Researcher: The target is an ArsR family transcriptional regulator from Betaproteobacteria.

Target sequence: MDDMHEVFESVARYFSVLGEPTRLRILHALCQEEKCVNGIIRVTGLAQANVSRHLGLMYQAGMLSRRREGTQIFYKVADPMYIELCRTVSMQVLGRLENAAKSGDGLRHFADDISPDPAAQVPANSRRTPPANQKEKASV

Starting minibinder: SRKRRVLARARRYLDRGEPAKAARLLERFLRENPEMPVLARFGLSMVSTEGEAGILPPEEAARDLRQIIEFLERD

Modeller: Every structure and outcome here reflects a computed view of the interface, not a laboratory measurement.

Researcher: What does V38G do in the binder's helix 3?

Modeller: The modelled interface improves, so this variant becomes the incumbent, the design that further substitutions build on. Neither valine nor glycine keeps a steady hold on the target, so contacts don't explain the gain.

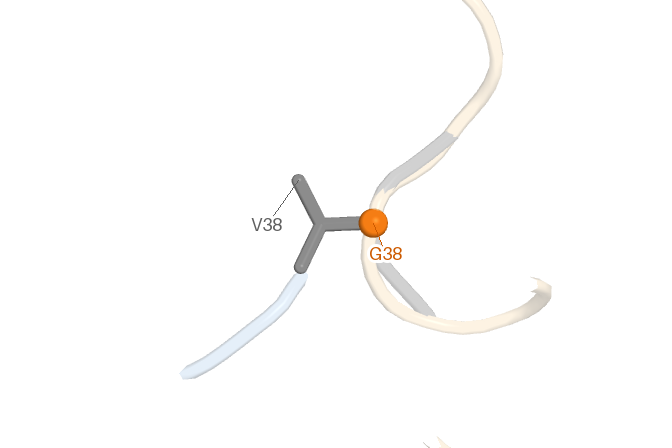
V38G, with the old binder overlaid on the new pose, old side chain gray and new orange; target residues, blue in close-ups, are too distant to appear. In every panel, a dashed line is a polar contact in that particular model; some don't hold up in repeat predictions, and the text doesn't count them.

Researcher: And D64Y, in helix 4?

Modeller: Predicted affinity is far lower, and the incumbent stands. Binder Asp64 forms a salt bridge with target Arg87 and rests against target Met91. With tyrosine, the binder cannot be placed reliably, probably because a bulky neutral ring cannot replace that charge pair.

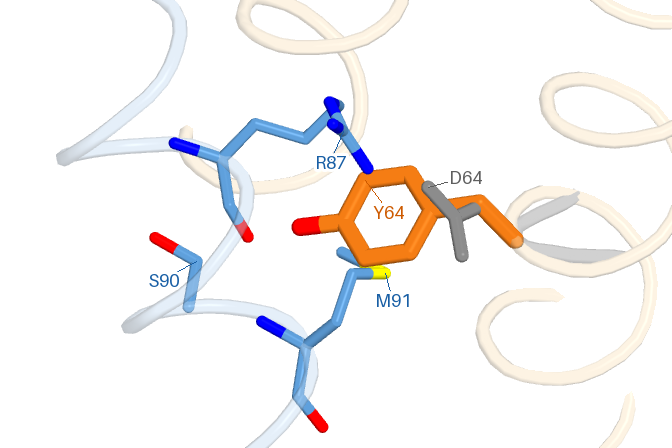
D64Y overlaid on the earlier design's pose, with target Arg87, Ser90 and Met91.

Researcher: How does M46F fare in helix 3?

Modeller: It is predicted to be very damaging and is dropped. Binder Met46 nestles among target His28, Cys31, Ile83, Cys86 and Arg87, whereas the variant has no convincing placement. A flexible chain may fit where a rigid ring cannot.

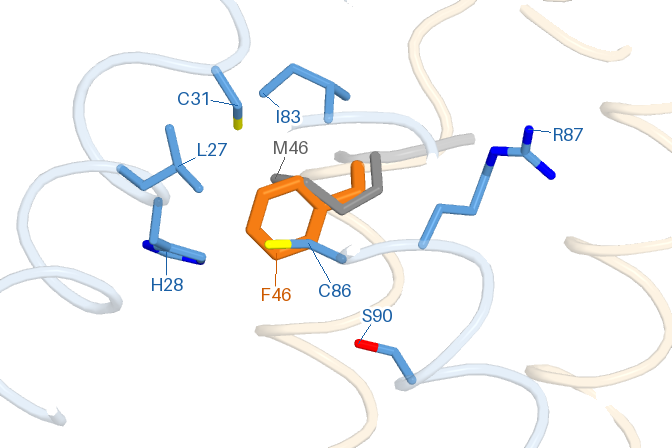
M46F among target His28, Cys31, Ile83, Cys86 and Arg87.

Researcher: What about L39H, A40N and S48W together, all in helix 3?

Modeller: That variant is far less likely to bind, by the model, and is set aside. Binder Leu39 lies against target Ser90, Val93 and Leu94, while binder Ala40 has no stable partner and binder Ser48 only grazes target Gln32. Afterwards the pose is uncertain. Losing leucine's hydrophobic contact is a plausible cause, but no substitution is isolated.

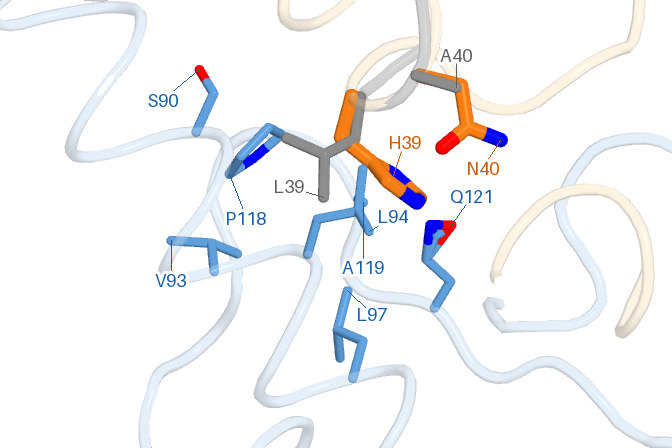
L39H and A40N overlaid on the earlier design's pose, with target residues including Ser90, Val93 and Leu94.

Researcher: What happens with F42Y, in the same helix?

Modeller: The modelled interface deteriorates sharply, so phenylalanine stays. Its ring sits against target His28 and Cys86, and tyrosine leaves no dependable pose. The site may lack room for the added hydroxyl.

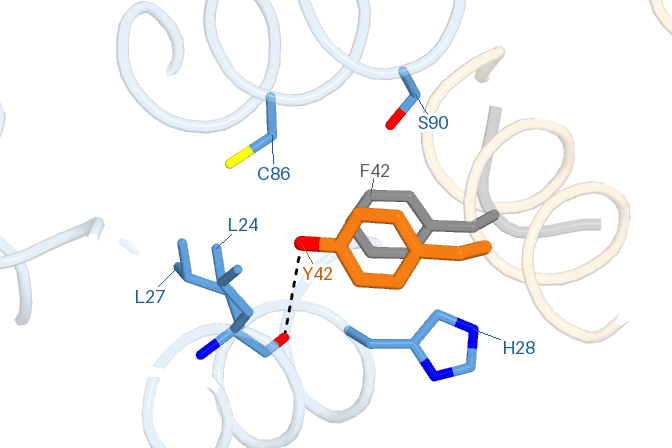
F42Y near target Leu24, His28, Cys86 and Ser90.

Researcher: And I68M, in helix 4?

Modeller: It is predicted to weaken binding and is not kept. Binder Ile68 presses against target Met91, which methionine only brushes. The binder shifts, and its Gln67 loses target Leu94. The branched isoleucine may support this patch more firmly.

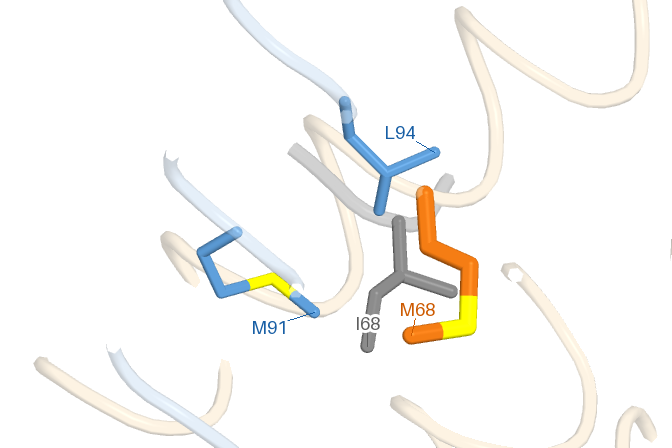
I68M beside target Met91 and Leu94.

Researcher: What does L39F do on its own?

Modeller: Predicted affinity is much lower, leaving the incumbent in place. Leucine's fit against target Ser90, Val93 and Leu94 gives way to an unresolved pose. Both side chains are hydrophobic, which suggests that size and shape matter here too.

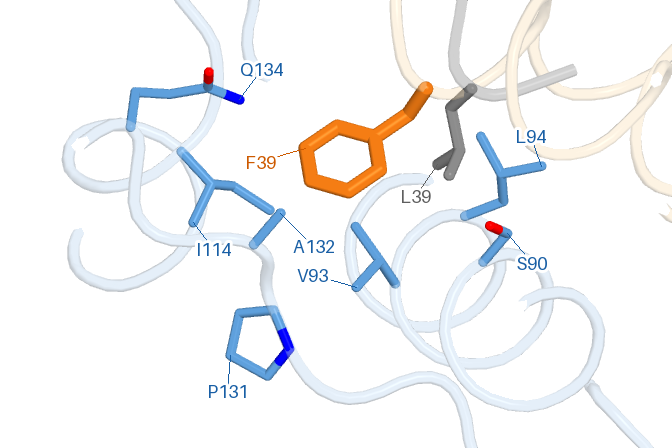
L39F with target residues including Ser90, Val93 and Leu94.

Researcher: How about E70R, in helix 4?

Modeller: It is predicted to strengthen binding and joins the incumbent. Binder Glu70 sits near target Glu98, negative beside negative. Arginine forms a salt bridge with that glutamate, and the pose adjusts. Turning repulsion into attraction is the likely benefit.

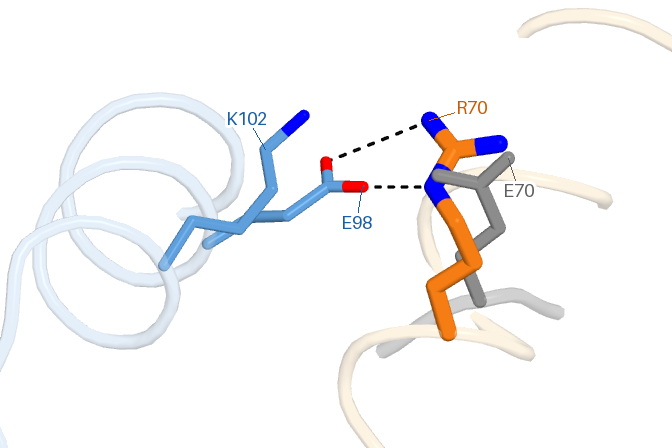
E70R with target Glu98 and Lys102.

Researcher: What comes of E50A, in helix 3?

Modeller: The modelled interface improves greatly, giving a new incumbent. Binder Glu50 makes a salt bridge with target Arg87, but lies against target Ile83 and the like-charged Glu84. Alanine only skims all three, and binder Arg41 loses target His28. Relief from repulsion, or from partly burying a charge, seems to outweigh the lost contacts.

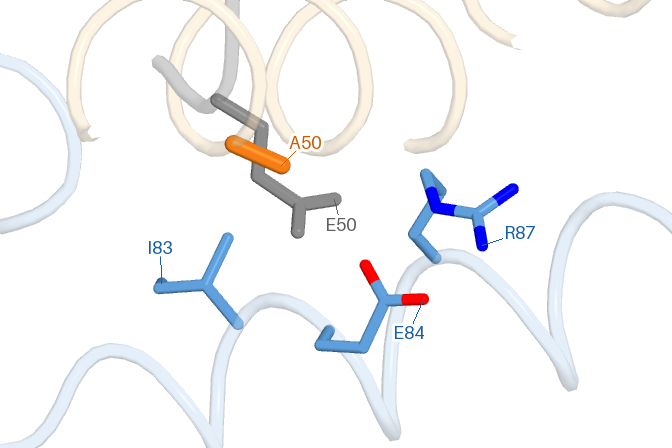
E50A beside target Ile83, Glu84 and Arg87.

Researcher: And D75Q, at the binder's C-terminus?

Modeller: It is predicted to be tolerated, with little difference, so the incumbent stays. Aspartate scarcely reaches target Arg108, and glutamine has no lasting contact. Binder Arg41 regains target His28 without evident benefit.

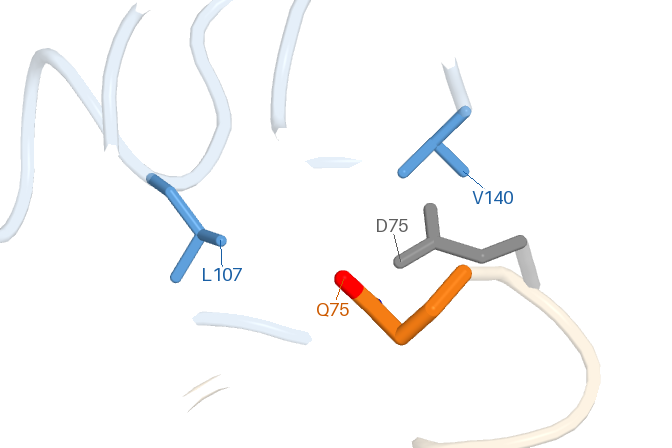
D75Q, with the old binder overlaid on the new pose, and target Leu107 and Val140.

Researcher: What about I55K, in the loop between helices 3 and 4?

Modeller: By the model, this variant is much less likely to bind, and it is discarded. Binder Ile55 rests on target Pro80 and Glu84, which lysine hardly touches. The pose moves, and binder Arg41 gains target His28 while binder Gln67 loses its packing against target Met91 and Leu94. Hydrophobic fit apparently counts for more here than a positive charge near the glutamate.

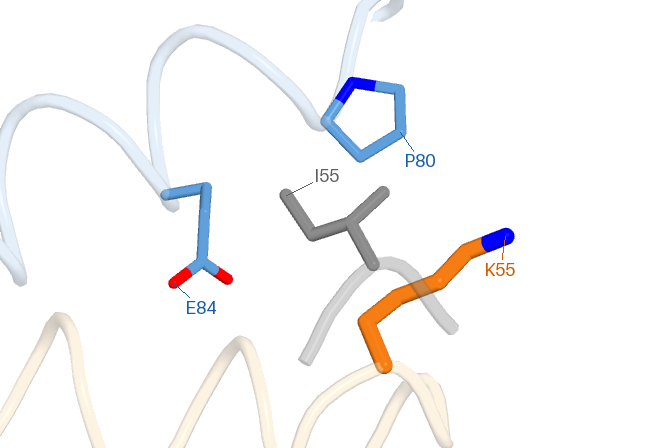
I55K with target Pro80 and Glu84.

Researcher: How does V47E fare in helix 3?

Modeller: It is predicted to weaken binding greatly, so valine remains. Both side chains lie against target Arg87, but the new glutamate makes no salt bridge. Instead, binder Glu60 pairs with that arginine and approaches the like-charged target Glu84. An unpaired charge in the interface may be the main cost.

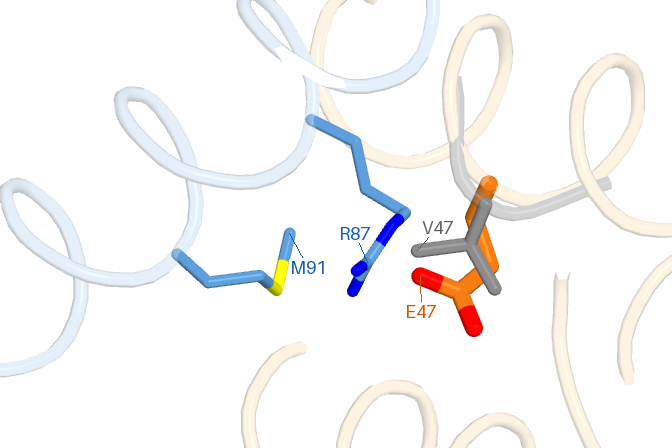
V47E near target Arg87 and Met91.

Researcher: Suppose E27R, in helix 2, comes with F42L and R70E?

Modeller: The modelled interface deteriorates severely, and none is kept. In the incumbent, binder Glu27 hydrogen-bonds to target Gln32, binder Phe42 meets target His28 and Cys86, and binder Arg70 pairs with target Glu98. The variant has no trustworthy pose. R70E undoes an earlier gain, but the blame cannot be apportioned.

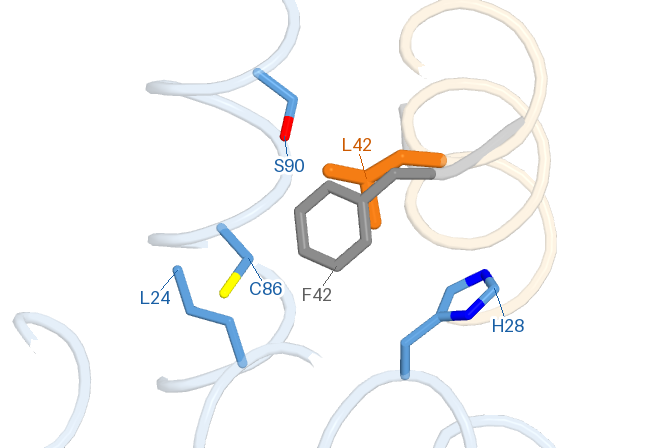
F42L with target Leu24, His28, Cys86 and Ser90.

Researcher: And R74A, at the end of helix 4?

Modeller: Predicted affinity is about the same, and the incumbent is unchanged. Arginine only brushes target Glu98 and Ala101, and alanine has no regular partner. Although the pose shifts, this peripheral side chain seems to contribute little.

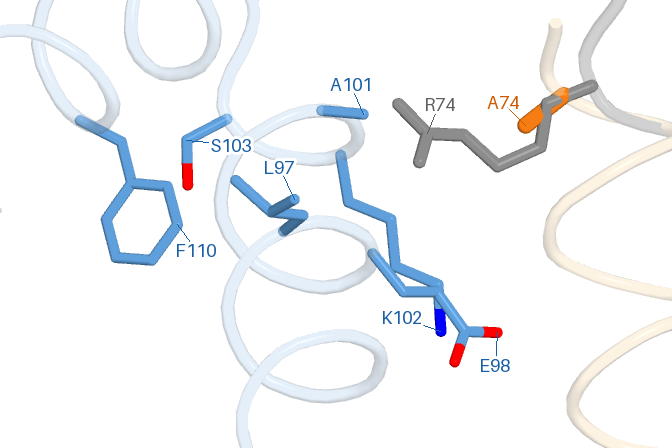
R74A with target residues including Glu98, Ala101 and Lys102.

Researcher: What does F42H do?

Modeller: It is predicted to be highly damaging, so phenylalanine is retained. Histidine still lies against target His28 and adds hydrogen bonds to it and to target Ser90. However, contact with target Cys86 disappears, as does binder Ser45's hydrogen bond to target His28. Taken with tyrosine, this suggests that the site prefers a nonpolar ring to extra hydrogen-bonding groups.

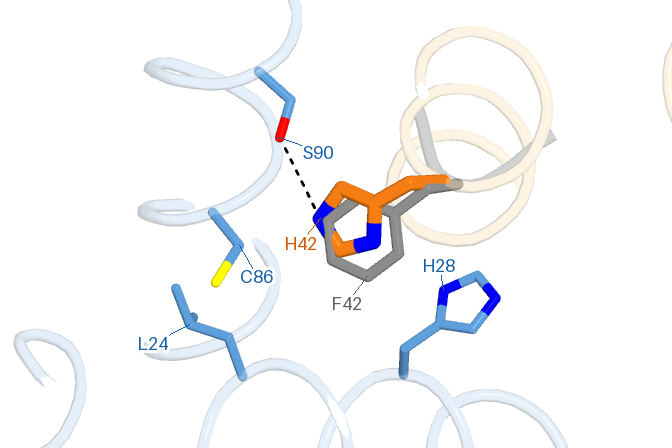
F42H among target Leu24, His28, Cys86 and Ser90.

Researcher: How about Q67F, in helix 4?

Modeller: Predicted affinity is far lower, and glutamine stays. Binder Gln67 touches target Met91 and Leu94 and hydrogen-bonds to that methionine's backbone. Phenylalanine lies on target Leu94 and Gly95 but cannot make the bond, which probably helps anchor the helix.

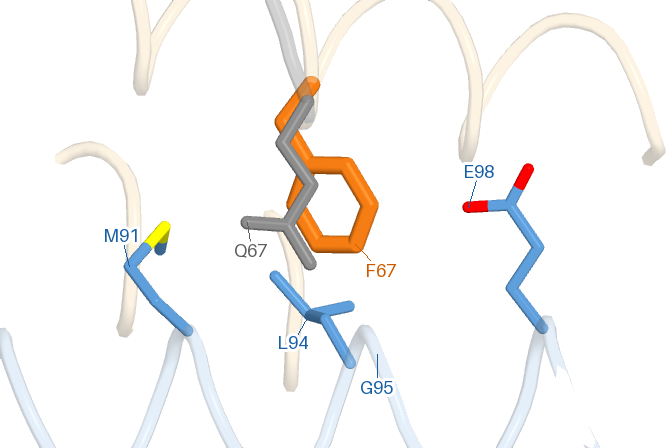
Q67F near target Met91, Leu94, Gly95 and Glu98.

Researcher: What happens with E35D in a loop, I69V in helix 4 and D75Q together?

Modeller: The combination is predicted to be advantageous and becomes the incumbent. None of the new residues contacts the target consistently, and of the old ones only binder Asp75 grazes target Arg108. Binder Val47 gains contact with target Met91, so the effect may be indirect. D75Q alone makes little difference, and the contacts don't reveal which substitution matters.

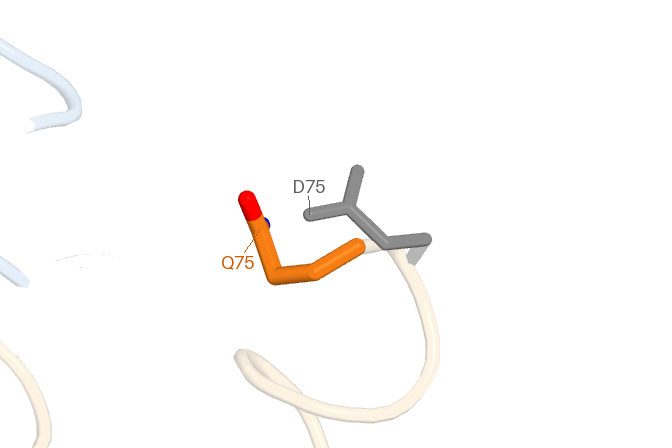
D75Q, with the old binder overlaid on the new pose and no target residue near enough to draw.

Researcher: And G38L, G43N and V47W, all in helix 3?

Modeller: Together they are predicted to weaken binding markedly, and are dropped. Binder Leu38 brushes target His28, where glycine had no partner. Binder Asn43 turns a glancing contact with target Ser90 into packing against it and target Met91, plus a hydrogen bond to the latter's backbone. But binder Trp47 loses target Met91 and barely reaches target Arg87.

The pose also moves. Binder Phe42 gains target Ser90 and binder Ala53 gains target Pro80, while binder Glu27 loses target Gln32, binder Leu39 loses target Ser90, and binder Glu60 nears the like-charged target Glu84. The combined bulk may push the helix out of place.

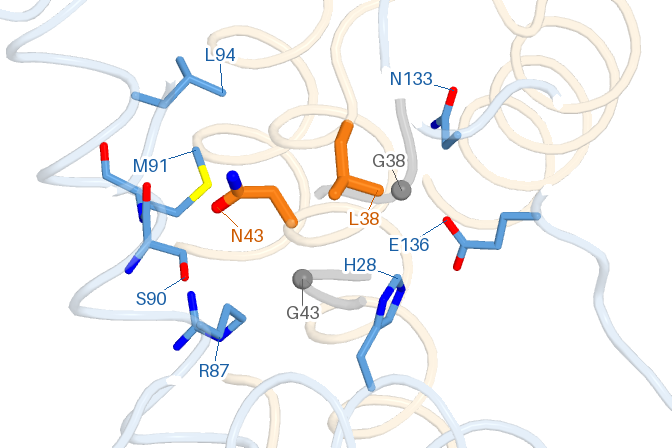
G43N and G38L with target residues including His28, Ser90 and Met91.

Researcher: What about L56I, in the loop after helix 3?

Modeller: The modelled interface deteriorates, so leucine stays. Both isomers rest against target Arg87. Binder Ile55 gains target Glu84, and binder Glu60 pairs with target Arg87 while nearing target Glu84's negative charge. That arrangement also accompanies V47E, but the contacts give no clear cause.

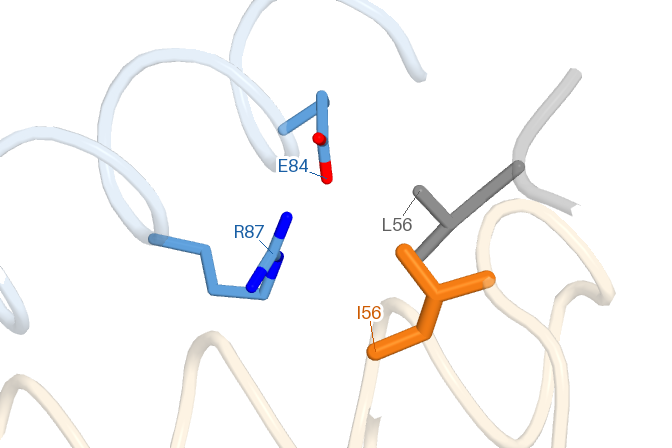
L56I beside target Glu84 and Arg87.

Researcher: Which design comes out best overall?

Modeller: The incumbent carrying E35D, V38G, E50A, I69V, E70R and D75Q. Its interface is confidently modelled, and its predicted affinity is far higher than the starting design's.

Its sequence: SRKRRVLARARRYLDRGEPAKAARLLERFLRENPDMPGLARFGLSMVSTAGEAGILPPEEAARDLRQIVRFLERQ

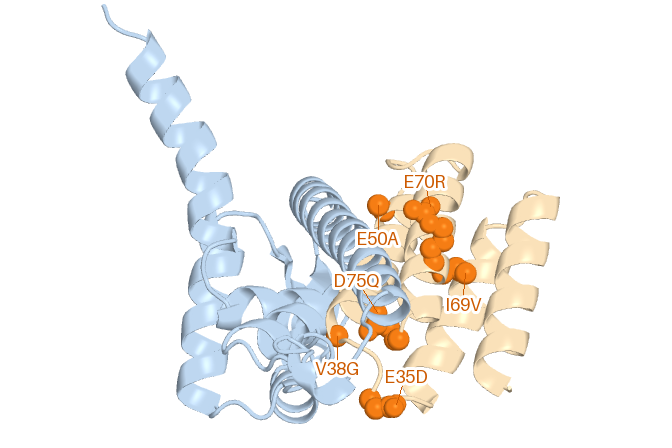
The whole final complex, with the target pale blue, the binder pale orange and side chains that differ from the start as orange spheres.

Researcher: What does this target want from a binder?

Modeller: The predictions favor closely fitted hydrophobic side chains on binder helix 3: Leu39 against target Val93 and Leu94, Phe42 against target His28 and Cys86, flexible Met46 among target Cys31, Ile83, Cys86 and Arg87, and compact Val47 against target Arg87 and Met91. Binder Ile55, Leu56 and Ile68 extend that surface, as does binder Phe71, which no variant tests.

They also favor specific polar pairings: binder Asp64 with target Arg87, binder Gln67 with the backbone of target Met91, and binder Arg70 with target Glu98. At binder position 50, near target Glu84, small neutral alanine is preferred to glutamate.

They disfavor larger rings or polar groups at the hydrophobic positions, and acidic side chains facing target Glu84 or Glu98. Binder positions 74 and 75 appear permissive, but in the core, even an added hydrogen bond does not seem to repay a poorer fit.